Tuning a minibinder for an SCP-2 family protein

The starting design is a 66-residue minibinder that rests its second and third helices against an SCP-2 sterol transfer family protein from Actinomycetes.

Target: MTAIDDFFADLERRGHEPMLRRLSATVRWDILDGDRTEHRLVRIDHGDLRVAVSDEPADCVIIAERAVCDDVVSGRTSALAALLRGAAAIDGDFELMVLAQRLFPRTSGGSAGRAVAAAGGPPS

Starting binder: SDEEEIEKLIKEIKKIAKEKGYDEGLFDDQFFEDLEDGVDSFSDPKVVKLQLKIIKKLLKMVEKAN

In silico complex, binder last:
């Protein structure tokens, strides 16, 4: 079981993201692995989340090598940071990519560390 | 230079997000840390031009609001 598989399984288990409650859209990840491409479609329906293995058209498609996707789902980098470095590409709705970043783990930031999940996570 | 323009635009995005009250949601401190982490001061003009294009789209998004 991979970190990518764990991320998408957890996303479906969450089932809902309140910050995206005004959003109905689809985001597809195209995960490049040599000659193969894996497809993971995330459907957002007023914040309700569903995940499928599907290459159907989506409002936003995020394209990256498996290693980059591993870094993103592990919180070592963000999709936005990967895009800015040229390590990921996007086809379609940029605003949706930015909004969908809410679904990813937060990176450890700058001088203070910024992995605060209080708004979205259960108490621990 | 393009790097200087990127820095200026990021400051403007932060300012607008704060003025519109978005800094308590999507455009929080973590978002800007991720943005700044992704910005590269390498001298590769192709990467910097890509960054500038993306930052301009982000400015347009923040001005449009949601």
């Amino acid at each position: 079981m991979t970190a990518i598989d764990d991320f998408f399984a957890d996303l479906e288990r969450r089932g809902h993201e309140p910050m995206l409650r005004r959003l109905s859209a689809t985001v597809r990840w195209d995960i490049l692995d040599g000659d193969r491409t894996e497809h993971r479609l995330v459907r957002i329906d007023h914040g309700d989340l569903r995940v499928a293995v599907s290459d159907e058209p989506a409002d936003c498609v995020i394209i990256a090598e498996r290693a980059v996707c591993d870094d993103v789902v592990s919180g070592r980098t963000s999709a936005l940071a990967a895009l800015l470095r040229g390590a990921a590409a996007i086809d379609g709705d940029f605003e949706l990519m930015v909004l969908a970043q809410r679904l990813f783990p937060r990176t450890s930031g700058g001088s203070a560390g910024r992995a605060v999940a209080a708004a979205g996570g259960p108490p621990s | 230079s393009d790097e200087e323009e990127i820095e200026k635009l990021i400051k403007e995005i932060k300012k607008i997000a704060k003025e519109k009250g978005y800094d308590e949601g999507l455009f929080d401190d973590q978002f800007f840390e991720d943005l700044e982490d992704g910005v590269d001061s390498f001298s590769d003009p192709k990467v910097v031009k890509l960054q500038l294009k993306i930052i301009k789209k982000l400015l347009k998004m923040v001005e449009k609001a949601n």

The binder's Phe31, Leu35, Val39, Ile54, Leu58 and Met61 cover a nonpolar patch formed by the target's Leu80, Leu83, Leu84, Phe94, Val98 and Leu99. Nearby, binder Asp28 and Lys64 form salt bridges with target Arg106 and Glu95, respectively. Every structure and outcome here is computed, not measured. Each round mutates the best design so far and is judged against it.

1. Q: Binder Leu58, in the third helix, rests against target Phe94. Does L58A confer improved recognition of the target? A: No, predicted recognition worsens sharply, and no reliable pose emerges. Alanine is probably too short to fill leucine's space against the aromatic ring.

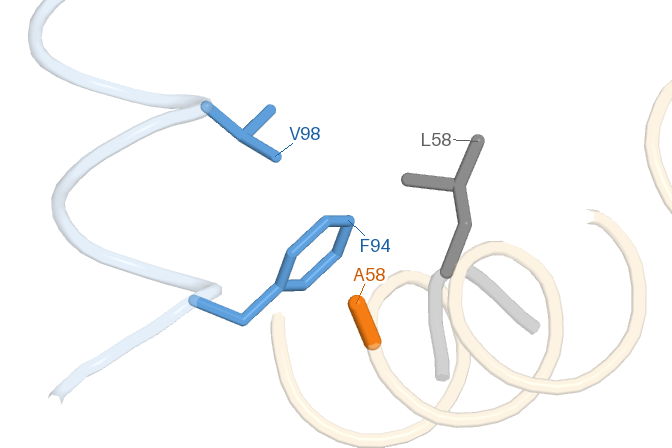
L58A near target Phe94 and Val98, with the old side chain gray, the new one orange and target residues blue. These views use one predicted model apiece and draw its polar contacts as dashes; a bond that most other predictions lack is treated as absent in the text.

2. Q: Binder Leu26 lies in a loop and touches target Val98. How does L26T rate as a modification to binding? A: Beneficial, most likely, and it is carried forward. Thr26 reaches target Leu99 as well as Val98, and binder Ser41 now meets target Arg85. A compact, partly polar side chain may suit this edge of the patch.

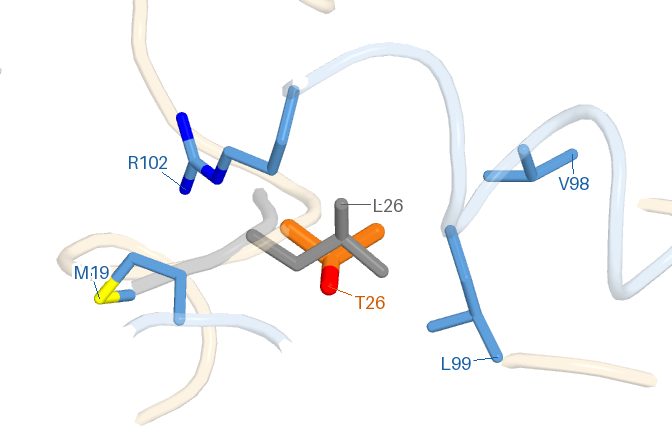
L26T near target Val98 and Leu99.

3. Q: Binder Thr26 touches target Val98 and Leu99. In the second helix, Gly38 grazes target Ala81, Leu84 and Arg85, while Val39 contacts Leu84. Do T26Q, G38A and V39S sacrifice binding strength? A: Yes, much of the predicted strength is sacrificed. Gln26 hydrogen-bonds to the target's Val98 backbone and Ala38 presses on Ala81 and Leu84, but Ser39 loses hold, as does binder Gln30's hydrogen bond to target Thr107. Lost nonpolar cover or crowding at position 38 could each be responsible.

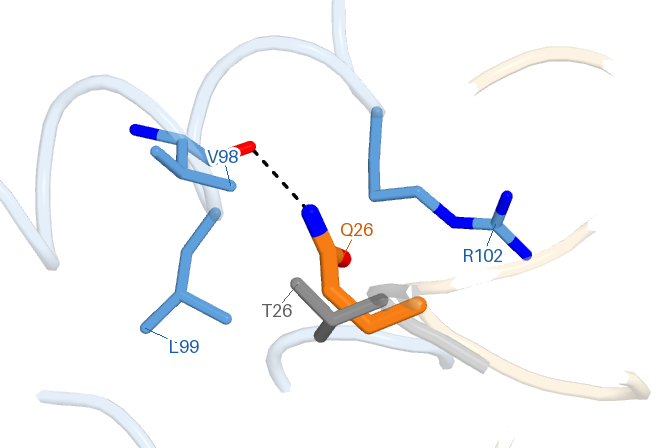
T26Q near target Val98, Leu99 and Arg102.

4. Q: Binder Leu58 now touches target Phe94 and Val98. Would L58H hurt how this binder sticks to the target? A: Yes, it's predicted to hurt badly, leaving no trustworthy pose. Histidine's flat, polar ring is presumably a poor match for these greasy neighbors.

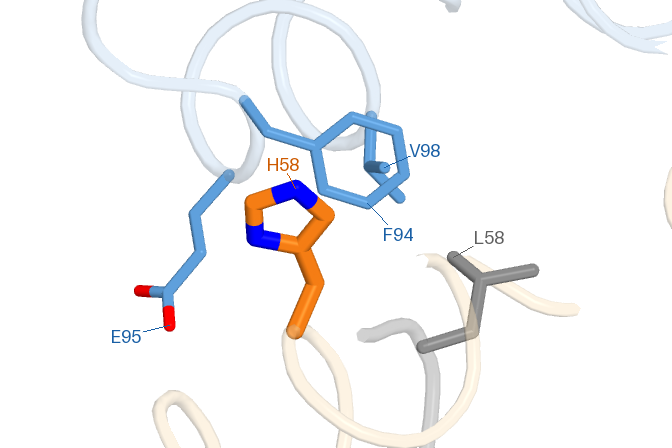
L58H near target Phe94, Glu95 and Val98.

5. Q: Binder Glu24, in the loop, brushes target Met19 and Arg102, while Leu35, in the second helix, sits against target Leu80 and Leu84. Do E24K and L35M leave binding unchanged? A: Yes, about unchanged in the prediction, and neither is kept. Lys24 stays marginal and Met35 only skims the leucines. Binder Ile55 gains contact with target Leu84 while Gln30 loses its hydrogen bond to target Thr107, so gains and losses may cancel.

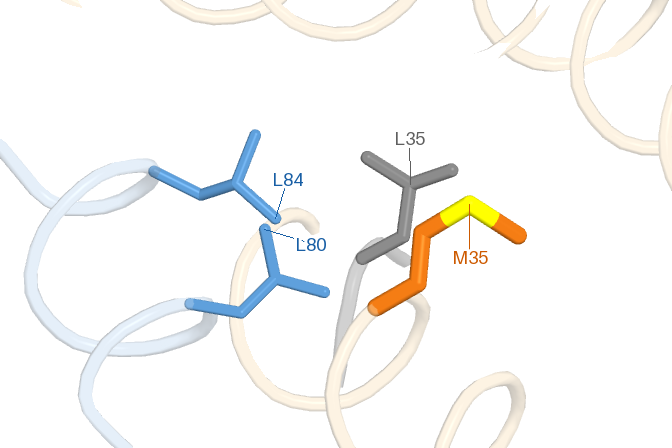
L35M near target Leu80 and Leu84.

6. Q: Binder Asp34 touches target Ser78, Leu58 touches Phe94 and Val98, and Lys64 pairs with Glu95. Do D34E, L58M and K64F weaken the interaction? A: Yes, the modelled interaction weakens greatly. The binder sits differently, with Glu34 reaching target Thr77, Ala81 and Arg85, Met58 leaving Phe94 for Glu95, Val98 and Leu99, and Phe64 resting on Val98. The new contacts apparently cannot replace the original fit, though no single mutation can be blamed.

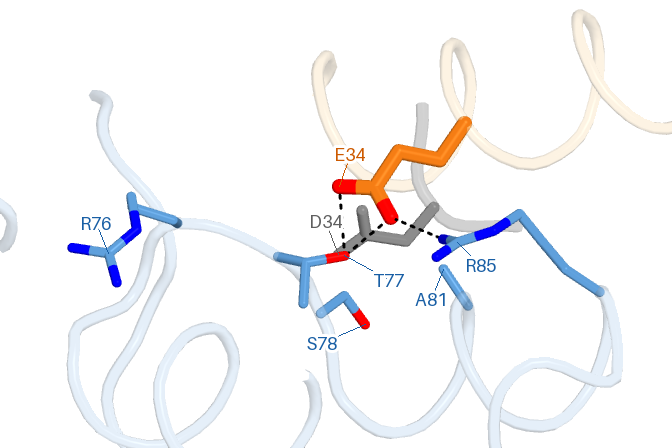
D34E near target Thr77, Ser78, Ala81 and Arg85.

7. Q: Binder Phe31, in the second helix, lies against target Leu80, and Leu58 against Phe94 and Val98. Do F31L and L58I confer improved recognition? A: No, predicted recognition worsens. Leu31 hardly reaches Leu80, and Ile58 trades Val98 for Leu80 while keeping Phe94. Both are still hydrophobic, so size or shape is the likely problem, at either position or both.

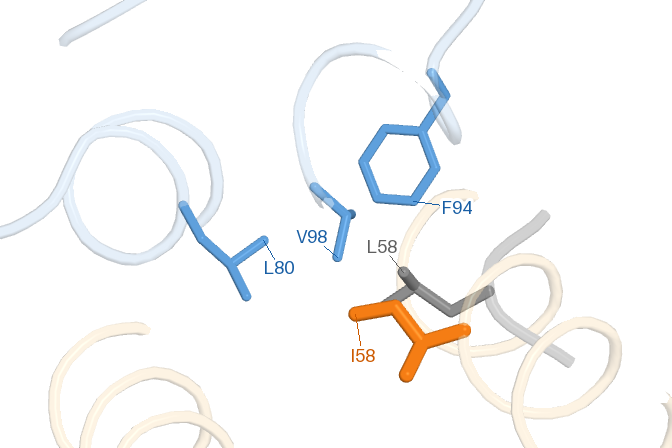
L58I near target Leu80, Phe94 and Val98.

8. Q: Binder Lys64, near the end of the third helix, forms a salt bridge with target Glu95. How does K64A rate for binding? A: Neutral, most likely, and it is not kept. Ala64 makes no lasting contact, suggesting that the bridge adds little, as is common for charge pairs exposed to water.

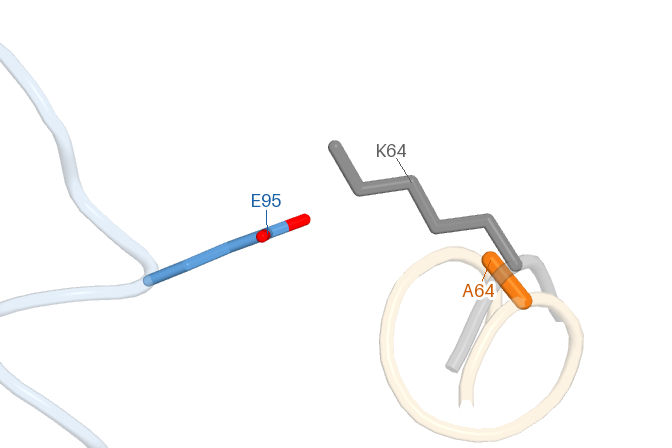
K64A near target Glu95.

9. Q: Binder Met61, in the third helix, spans target Glu95, Val98 and Leu99. Does M61N sacrifice binding strength? A: Yes, the predicted loss is large, and no dependable pose is found. A short, polar amide probably cannot cover the nonpolar surface that methionine reaches.

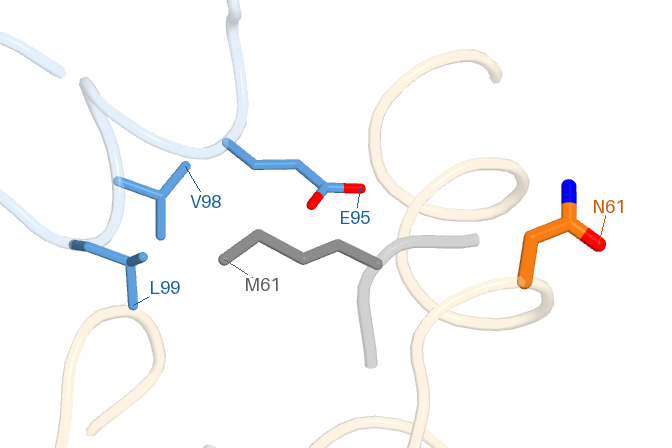
M61N near target Glu95, Val98 and Leu99.

10. Q: Binder Leu58 contacts target Phe94 and Val98. Would L58M alone hurt how the binder sticks? A: Yes, it's predicted to hurt. Met58 keeps Phe94 but loses Val98, and binder Met61 shifts from target Leu99 toward Phe94. Together with the other substitutions here, this suggests that leucine's shape matters as well as its greasiness.

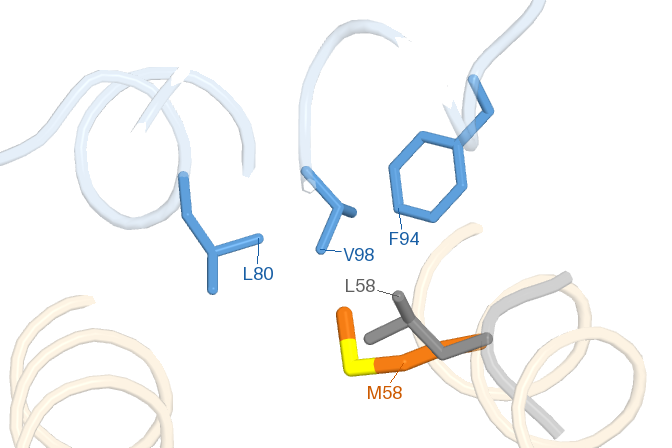
L58M near target Leu80, Phe94 and Val98.

11. Q: Binder Asp34 touches target Ser78, and Val47, in the third helix, touches target Arg85. Do D34N and V47I leave binding unchanged? A: No, predicted binding goes up, and both are carried forward. Each keeps its partner, while binder Ser41 loses Arg85, so the contacts do not explain the gain. Shedding a charge near the nonpolar patch or adding bulk against Arg85 might help.

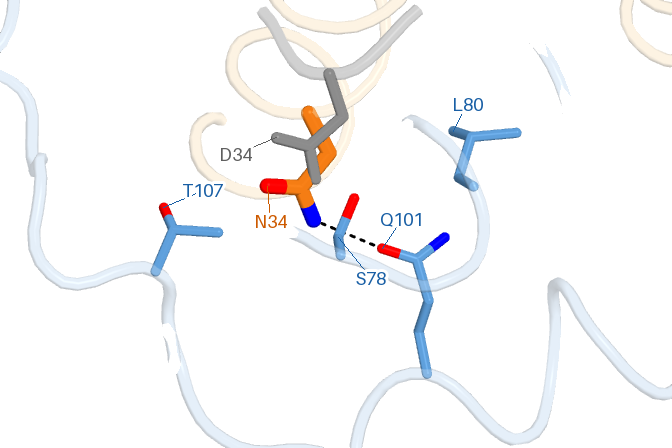
D34N near target Ser78, Leu80 and Thr107.

12. Q: Binder Leu35 now only skims target Leu80 and Leu84, Glu36 has no regular partner, and Lys64 pairs with target Glu95. Do L35I, E36K and K64R weaken the interaction? A: No, the modelled interaction tightens, and all three are kept. Binder Ile35 and Ile55 settle against target Leu84, Ser41 regains target Arg85, Lys36 stays free, and Arg64 preserves the salt bridge. Closer packing around Leu84 is a plausible reason, but the mutations are not tested separately.

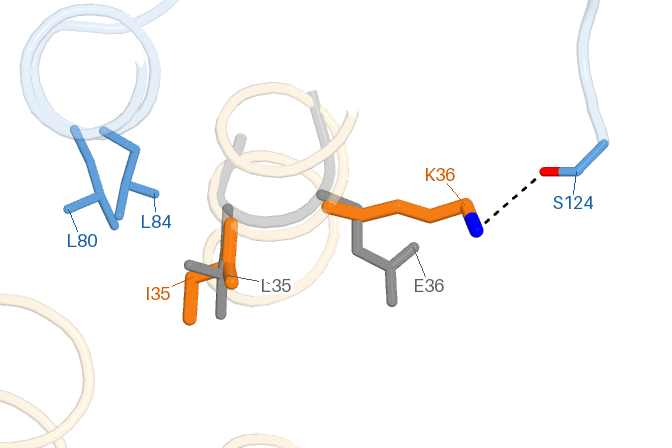
L35I and E36K, with target Leu80 and Leu84.

13. Q: Binder Glu24 just brushes target Met19. Does E24K alone confer improved recognition? A: No; predicted recognition is essentially unaffected, so Glu24 stays. Lys24 merely grazes target Arg102, and the position is probably too peripheral for its charge to matter.

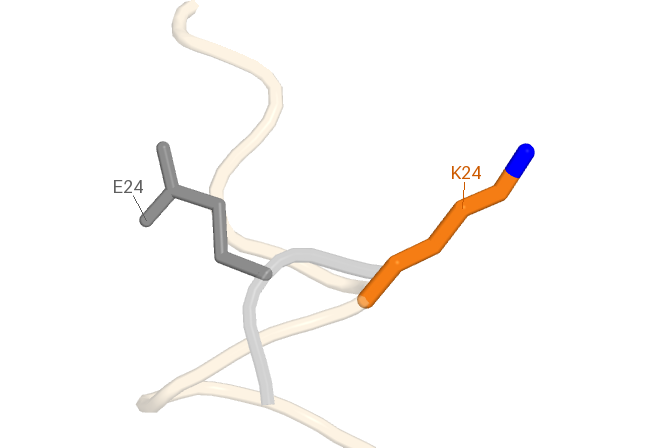
E24K, with no target residue near enough to draw.

14. Q: Binder Glu33, in the second helix, touches target Gly109, and Leu50, in the third, grazes target Leu83 and Gly86. How do E33T and L50F rate for binding? A: Very harmful, most likely, with no credible pose, and they are discarded. Threonine may unsettle the helix, or phenylalanine may be too bulky, but their effects cannot be separated.

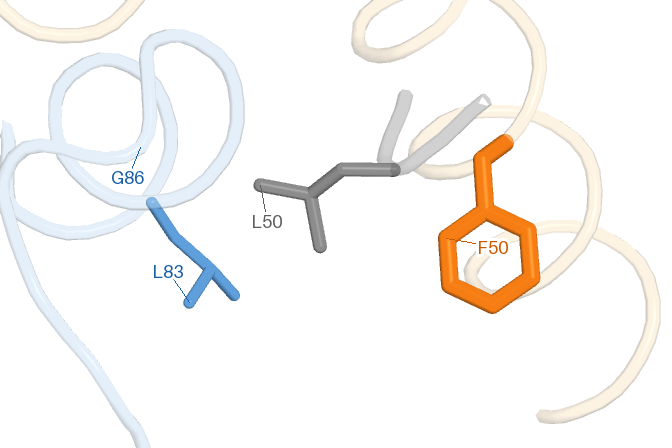
L50F near target Leu83 and Gly86.

15. Q: Binder Tyr22 sits in the loop without a lasting target contact. Does Y22L sacrifice binding strength? A: No, predicted strength improves, and the mutation is carried forward. Leu22 has no steady partner either, so contacts offer no explanation. The effect may come through the binder's own fold.

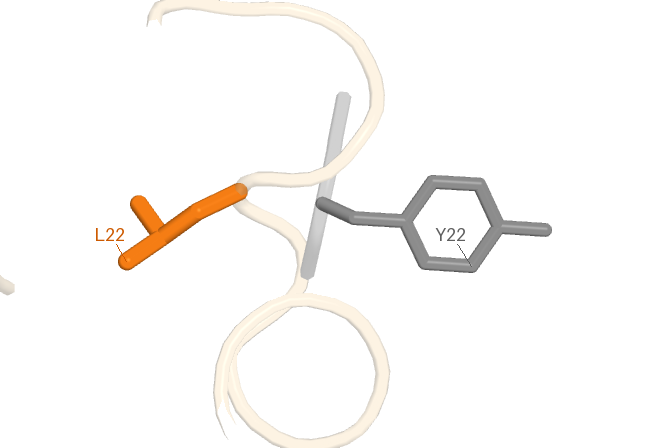
Y22L, with no target residue near enough to draw.

16. Q: Binder Gly38 lightly touches target Ala81, Leu84 and Arg85. Would G38H hurt how the binder sticks? A: Yes, it's predicted to hurt severely, and no reliable pose remains. Glycine probably lets the second helix approach the target closely, leaving no room for a ring.

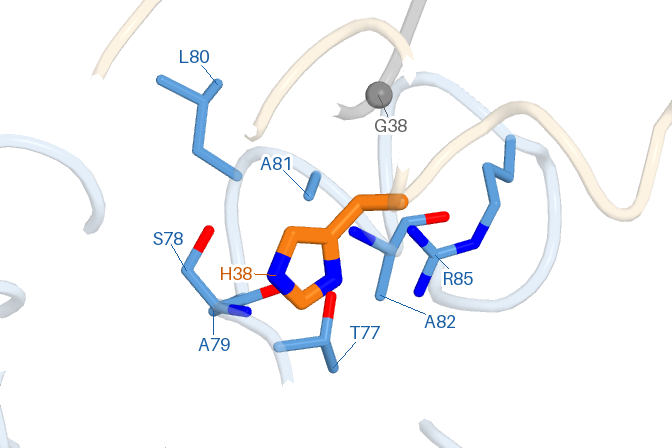
G38H near target Leu80, Ala81 and Arg85.

17. Q: Binder Asp37 hydrogen-bonds to target Thr77, touches Ala81 and forms a salt bridge with Arg85. Binder Leu50 grazes target Leu83 and Gly86, and Ile55 contacts Leu84. Do D37E, L50R and I55F leave binding unchanged? A: No, predicted binding goes far down. The pose shifts, Glu37 loses its partners, Arg50 only brushes Gly86, and Phe55 stays on Leu84. Binder Gly25 and Gln30 also lose hydrogen bonds to target Arg102 and Thr107, respectively. Any of these larger side chains could be displacing the binder.

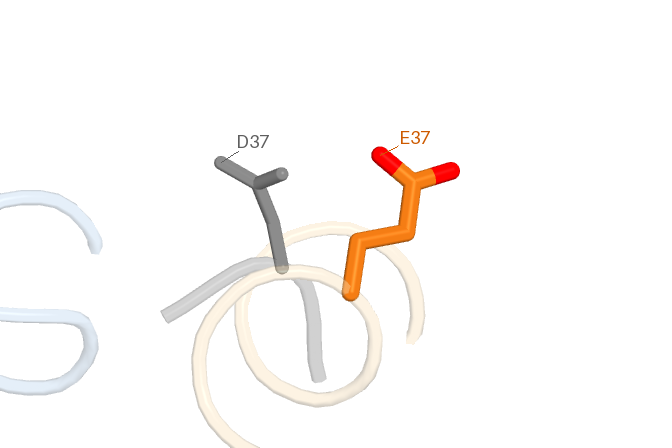
D37E, with no target residue near enough to draw.

18. Q: Binder Asp37 engages target Thr77, Ala81 and Arg85, Gly38 lies close to Ala81, Leu84 and Arg85, and Ile54 nestles among Leu83, Leu84 and Phe94. Do D37L, G38Y and I54F weaken the interaction? A: Yes, the predicted interaction weakens greatly, with no convincing pose. Tyrosine at 38 is suspect given the histidine result, but losing Asp37's polar bonds or overfilling position 54 could also contribute.

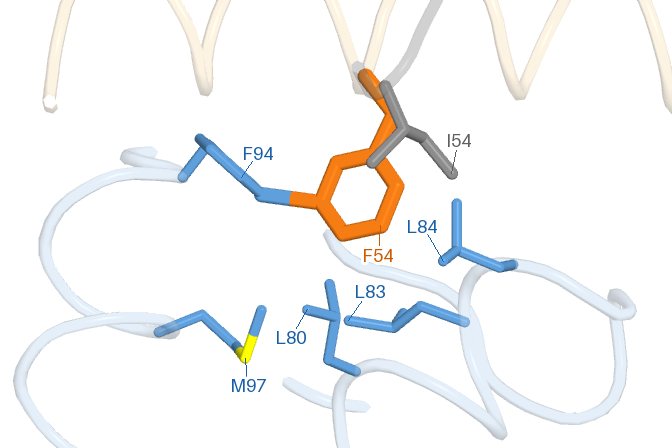
I54F near target Leu83, Leu84 and Phe94.

The best design overall comes from round 15 and carries Y22L, L26T, D34N, L35I, E36K, V47I and K64R. It is predicted to bind far better than the start, with a confidently modelled interface.

Final binder: SDEEEIEKLIKEIKKIAKEKGLDEGTFDDQFFENIKDGVDSFSDPKIVKLQLKIIKKLLKMVERAN

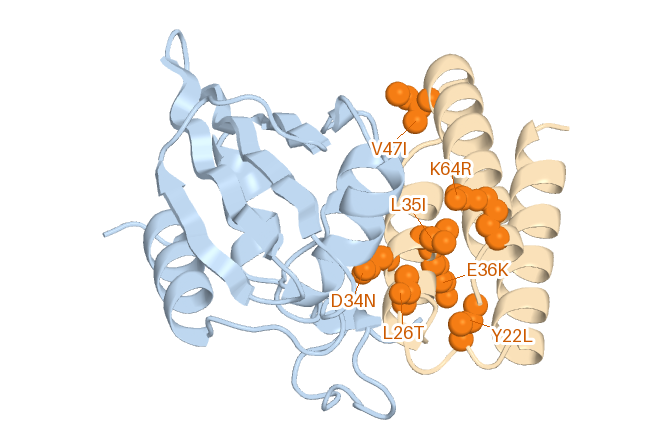
The final complex, with the target pale blue, the binder pale orange and side chains that differ from the start as orange spheres.

For this target, the predictions favor closely fitted nonpolar side chains over Leu80, Leu83, Leu84, Phe94, Val98 and Leu99. The clearest needs on the binder are leucine at 58, a long nonpolar residue such as methionine at 61, and glycine at 38. Phe31, Ile35, Val39, Ile54 and Ile55 complete the packing, though none is tested alone.

Around the patch, the favored design places Thr26 against target Leu99, Asn34 against Ser78 and Leu80, and Ile47 against Arg85. Binder Asp37 bonds to target Thr77 and Arg85, while Gln30 and Gln51 hydrogen-bond to target Thr107 and the Leu84 backbone, respectively. Leucine is preferred to tyrosine at binder position 22, whereas the charges at 24 and 64 appear to matter little.

The predictions argue against short or polar residues at 58 and 61, even a similar hydrophobic substitute at 58, and bulk at 38. They also discourage, less certainly, larger side chains at 37, 50, 54 and 55, which appear only in combined mutations.